Q: The target is a DUF1508 domain-containing protein from Actinomycetes: MAAKFEIYNDAKGEFRFRLKAGNGEVVATGESYKTKSGVINGVDAVKRAAAEAEIDDKTDEKANA
The starting antibody Fv is: VH: QVQLQQPGAELVMPGASVKLSCKASGYTFTDSAIHWVKQRPGEGLEWIGEIDTESGGYNDNQKFKGKATLTVDKSSSTAYMQLSSLTSEDSAVYYCARNPITISLYYGMDYWGQGTSVTVSS VL: DIQMTQSPSSLSASLGGKVTITCKASQDIFGFLAWYQHKPGKGPRLLIHYSDKLEPGIPSRFSGSGSGRDYSFSISNLEPVDIATYYCLQGFIGSTFGAGTKLELK

A: Every structure and every effect on binding discussed here is a computer prediction, not a measurement.

Q: With each chain numbered sequentially, what does light-chain F32M do?

A: It is predicted to bind better and becomes the current lead. The starting design has no reliable placement on the target, whereas the mutant rests this CDR-L1 methionine against target helix residues N41, D44 and A45. A flexible side chain may fit that surface more easily than a rigid ring.

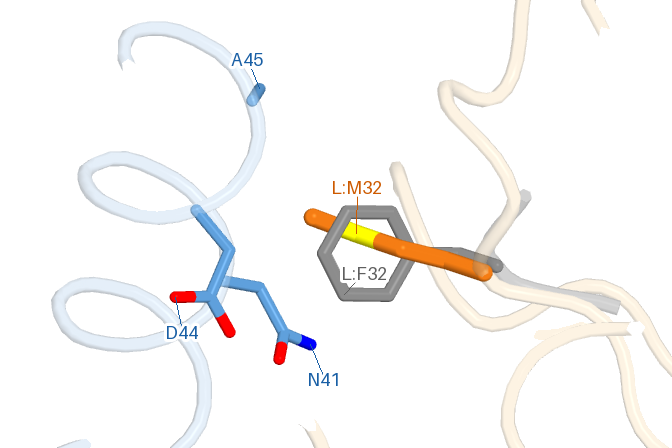
Light-chain F32M with target N41, D44 and A45, the old side chain in gray, the new in orange and the target residues in blue. The close-ups each come from a single predicted structure, whose polar contacts are dashed; some don't hold up in repeat predictions, and the text doesn't count them.

Q: What about light-chain Y50M, in CDR-L2?

A: Computed binding is about the same, so tyrosine stays. Both side chains lie against target R48, which suggests that this contact does not need an aromatic ring.

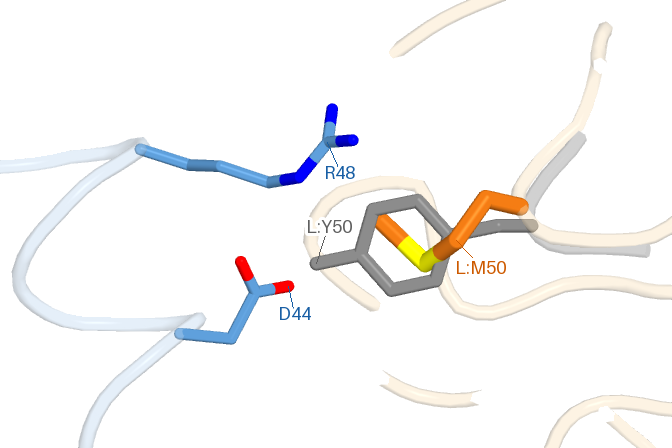
Light-chain Y50M with target D44 and R48.

Q: And heavy-chain Y58T, in CDR-H2?

A: The prediction is essentially level, and the current lead stands. Either residue only grazes target loop residues K34 and T35, so there is probably little to lose by shrinking it.

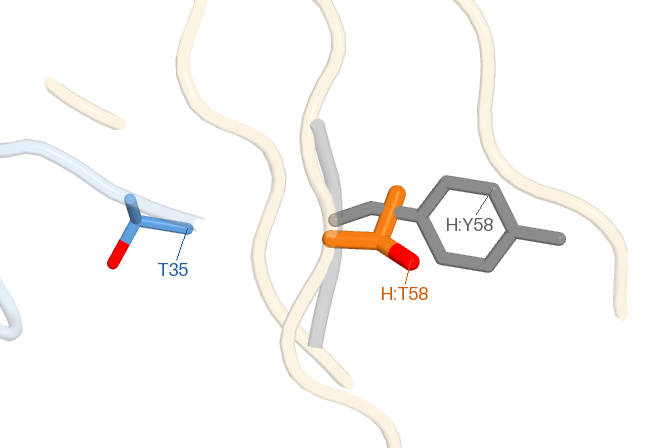
Heavy-chain Y58T with target T35.

Q: How does light-chain M32L compare?

A: The calculation has no real preference, and methionine is retained. Leucine keeps the contact with target N41 but gives up D44 and A45. Either aliphatic residue seems to serve, without needing methionine's full reach.

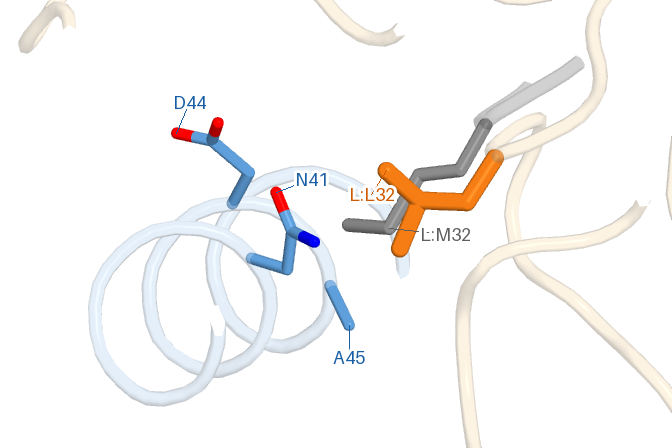
Light-chain M32L with target N41, D44 and A45.

Q: What happens with light-chain G91Y, in CDR-L3?

A: It comes out far ahead in the prediction and is now the current lead. Glycine and tyrosine both make a backbone hydrogen bond to target N41, so the differences lie elsewhere. Heavy-chain E50 gains hydrogen bonds to target T35 and S37, and heavy-chain N59 bonds to target T35. Meanwhile, light-chain F30 leaves target A45 and light-chain M32 leaves target N41. Replacing a flexible glycine with a bulky residue may reseat the antibody so that the heavy chain meets those target hydroxyls.

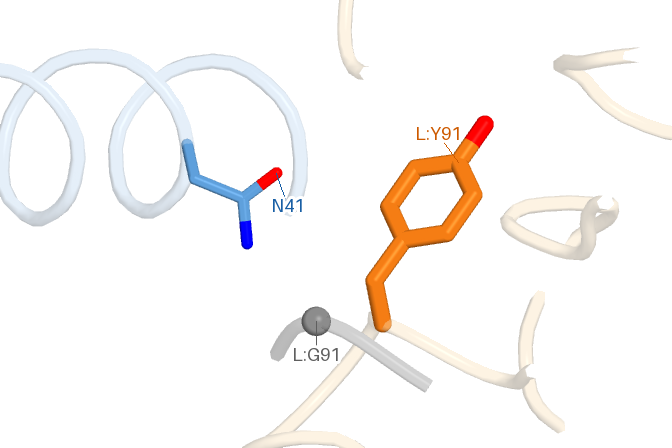
Light-chain G91Y with target N41.

Q: And light-chain G31L, in CDR-L1?

A: Computed binding goes down, so glycine stays. It brushes target R48, while leucine finds no lasting contact. Light-chain Y50 gains a hydrogen bond to target R48, but heavy-chain E50 and N59 lose theirs to target T35. The added bulk may shift the antibody at the heavy chain's expense.

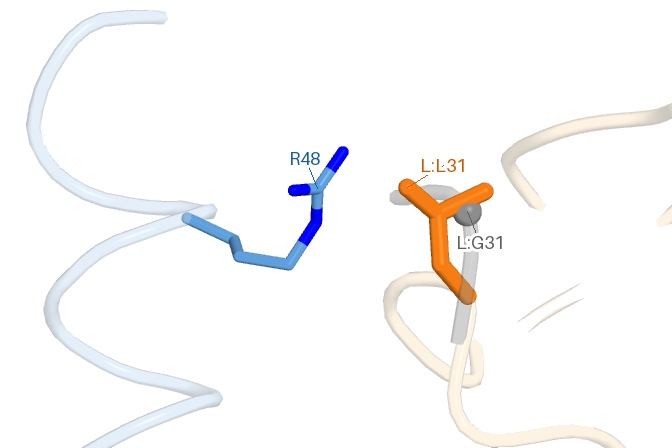
Light-chain G31L with target R48.

Q: What does heavy-chain S55D do in CDR-H2?

A: The calculation disfavors it, and it is set aside. Serine sits against F15 on a target strand, whereas aspartate only skims target G13 and F15. Heavy-chain D52 also loses target F15, and heavy-chain N59 loses its hydrogen bond to target T35. An extra carboxylate is plausibly a poor neighbor for both the nonpolar ring and the acidic heavy-chain D52.

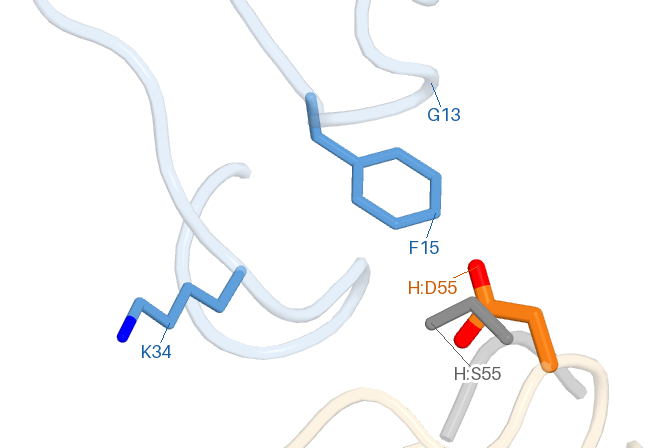
Heavy-chain S55D with target G13, F15 and K34.

Q: How about heavy-chain D52E, in the same loop?

A: This mutant is predicted to bind worse and is not kept. Aspartate touches target F15 and T35 and hydrogen-bonds to the backbone of target K36. Glutamate keeps that bond and adds bonding to target S37, but its packing moves from target F15 to K36. Although light-chain F30 and M32 recover their earlier contacts, heavy-chain E50 and N59 lose their hydrogen bonds to the target. The longer side chain appears to displace its neighbors' interactions.

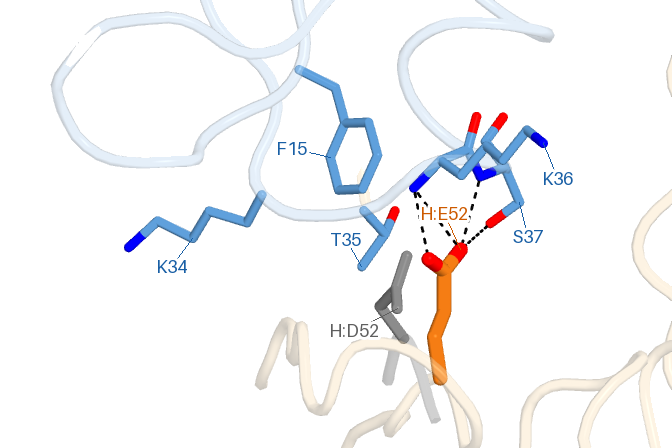
Heavy-chain D52E with target F15, T35, K36 and S37.

Q: What comes of heavy-chain G57N/N99P?

A: The pair falls far behind in the prediction and is dropped. In CDR-H2, glycine lightly touches target K34 and T35, while asparagine presses against K34. Heavy-chain position 99, in CDR-H3, has no stable target contact either way. The hydrogen bond from heavy-chain N59 to target T35 disappears, as does the contact of heavy-chain I101 with target K36. This mutant alone cannot show which change is responsible.

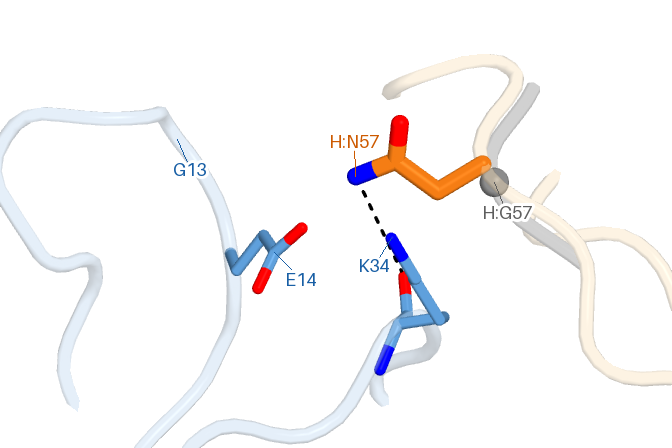
Heavy-chain G57N with target G13, E14 and K34.

Q: And heavy-chain S32L/I101P?

A: The calculation favors it, and both changes enter the current lead. Heavy-chain position 32, in CDR-H1, has no consistent target contact before or after, and the CDR-H3 proline gives up isoleucine's contact with target K36. However, heavy-chain Y106 now lies against target I40, and heavy-chain Y107 against target S37. The pair may reshape CDR-H3 to present these rings to the helix, though neither change can be credited alone.

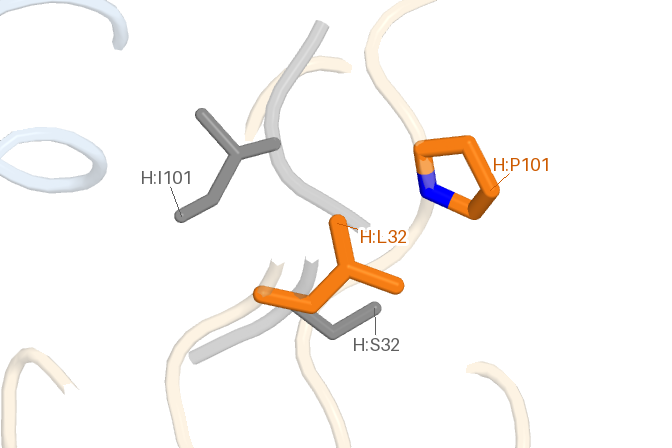
Heavy-chain S32L/I101P, with the old binder laid onto the new pose and no target residue close enough to draw.

Q: What does heavy-chain G57N do by itself?

A: Computed binding drops sharply, so glycine remains. Asparagine again trades a light touch on target K34 and T35 for firmer contact with K34, and heavy-chain S55 comes off target F15. CDR-H2 may need glycine's small size or backbone freedom here.

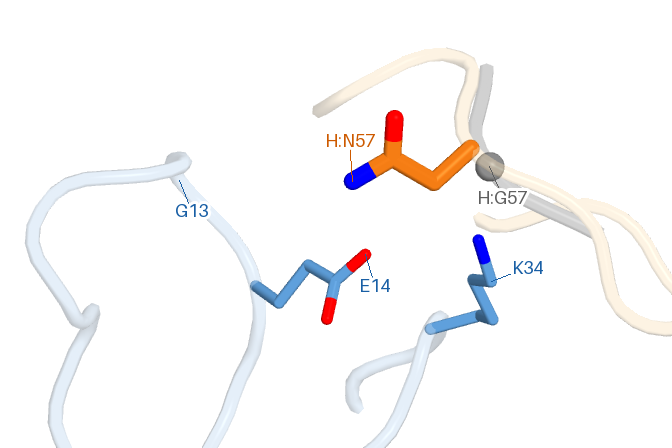
Heavy-chain G57N with target G13, E14 and K34.

Q: How does heavy-chain F29S/E54D fare?

A: It comes out behind in the prediction, leaving the current lead in place. Neither position, in CDR-H1 and CDR-H2 respectively, holds a target contact before or after. Yet heavy-chain S55 loses target F15, and heavy-chain Y107 loses target S37 and N41, which points to an indirect effect on the loops.

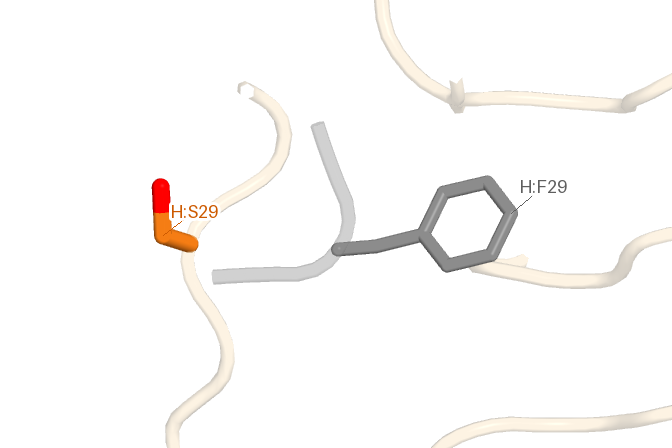
Heavy-chain F29S, with the old binder laid onto the new pose and no target residue close enough to draw.

Q: What about heavy-chain I34M/G57N?

A: It is strongly disfavored by the calculation and is discarded. Heavy-chain position 34, in CDR-H1, makes no regular target contact with either side chain. The asparagine again leans on target K34, and heavy-chain S55 again loses target F15. Heavy-chain G57N is probably enough to explain the result.

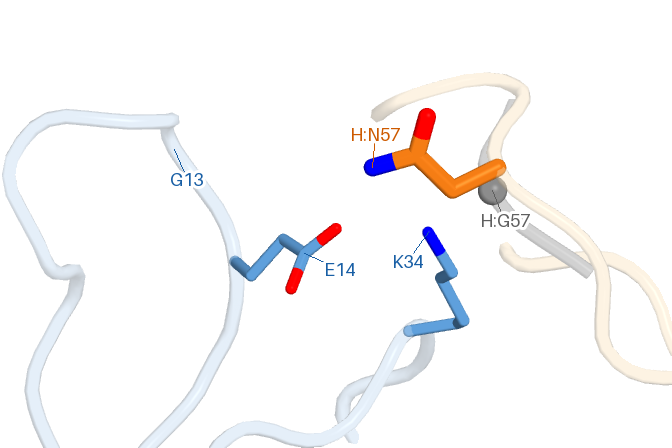
Heavy-chain G57N with target G13, E14 and K34.

Q: And heavy-chain D52S/light-chain F92I?

A: That mutant is predicted to bind far worse, so neither change is kept. In the current lead, heavy-chain D52 engages target F15, T35 and the K36 backbone, while light-chain F92, in CDR-L3, covers target A45 and A49. With both side chains made smaller, the antibody has no dependable placement. Either loss could matter, and their effects cannot be separated.

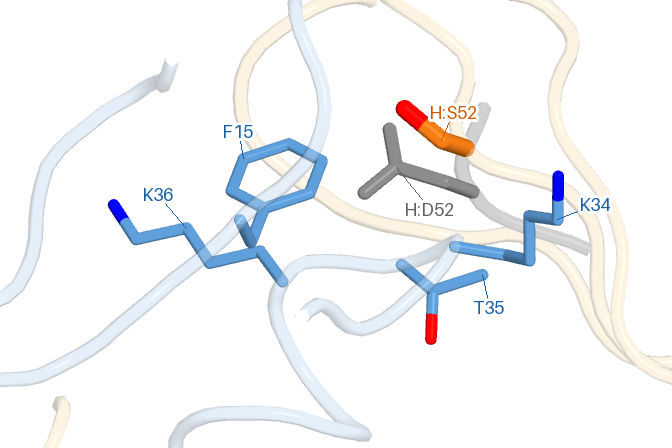
Heavy-chain D52S with target F15, K34, T35 and K36.

Q: What does heavy-chain F29S do alone?

A: Computed binding goes down, and phenylalanine stays. Neither residue steadily touches the target, but heavy-chain Y106 slips off target I40. Phenylalanine here commonly tucks into the antibody beneath CDR-H1, so removing it may loosen the support for the binding loops.

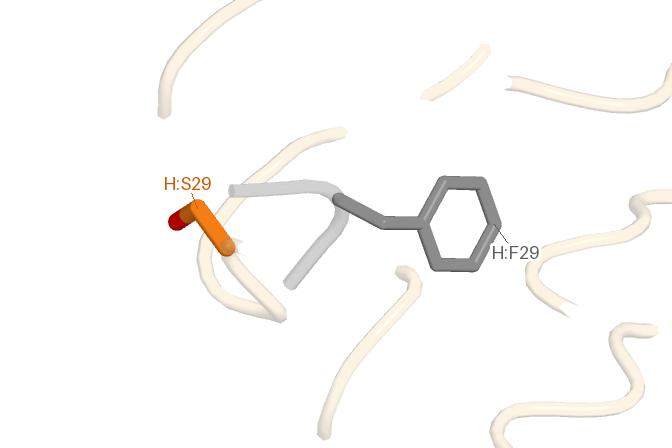
Heavy-chain F29S, with no target residue close enough to draw.

Q: Which design is best overall?

A: The one carrying light-chain F32M/G91Y and heavy-chain S32L/I101P. It is predicted to bind far better than the start, with moderate confidence in the modelled interface. Its sequence is: VH: QVQLQQPGAELVMPGASVKLSCKASGYTFTDLAIHWVKQRPGEGLEWIGEIDTESGGYNDNQKFKGKATLTVDKSSSTAYMQLSSLTSEDSAVYYCARNPPTISLYYGMDYWGQGTSVTVSS VL: DIQMTQSPSSLSASLGGKVTITCKASQDIFGMLAWYQHKPGKGPRLLIHYSDKLEPGIPSRFSGSGSGRDYSFSISNLEPVDIATYYCLQYFIGSTFGAGTKLELK

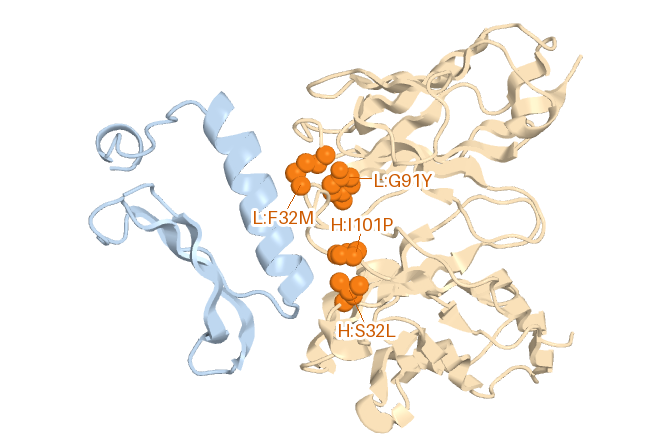
The whole final complex, with the target in pale blue, the binder in pale orange and the side chains that differ from the start as orange spheres.

Q: What does this target want from a binder?

A: Along the target helix, the predictions favor aromatic and aliphatic side chains. Heavy-chain Y106 covers target I40 and D44, heavy-chain T102 also meets I40, and heavy-chain Y107 covers target S37 and N41. Light-chain F30, M32, Y50 and F92 spread over target D44, A45, R48, A49 and E52. Light-chain position 32 suits methionine or leucine, and light-chain position 91 does far better as tyrosine than as glycine, apparently indirectly.

Around target F15 and T35 to S37, the predictions favor closely fitted polar residues: heavy-chain E50 for the target hydroxyls, the short carboxylate of heavy-chain D52 for the target K36 backbone, and the small, neutral heavy-chain S55 against target F15. Heavy-chain L32 and P101 are favored as a pair, and heavy-chain F29 is worth keeping, although none has a firm target contact.

The predictions argue against lengthening heavy-chain D52, putting aspartate at heavy-chain 55, or adding bulk at heavy-chain G57 or light-chain G31. They favor changes that leave the neighboring hydrogen bonds and packing of CDR-H2 intact.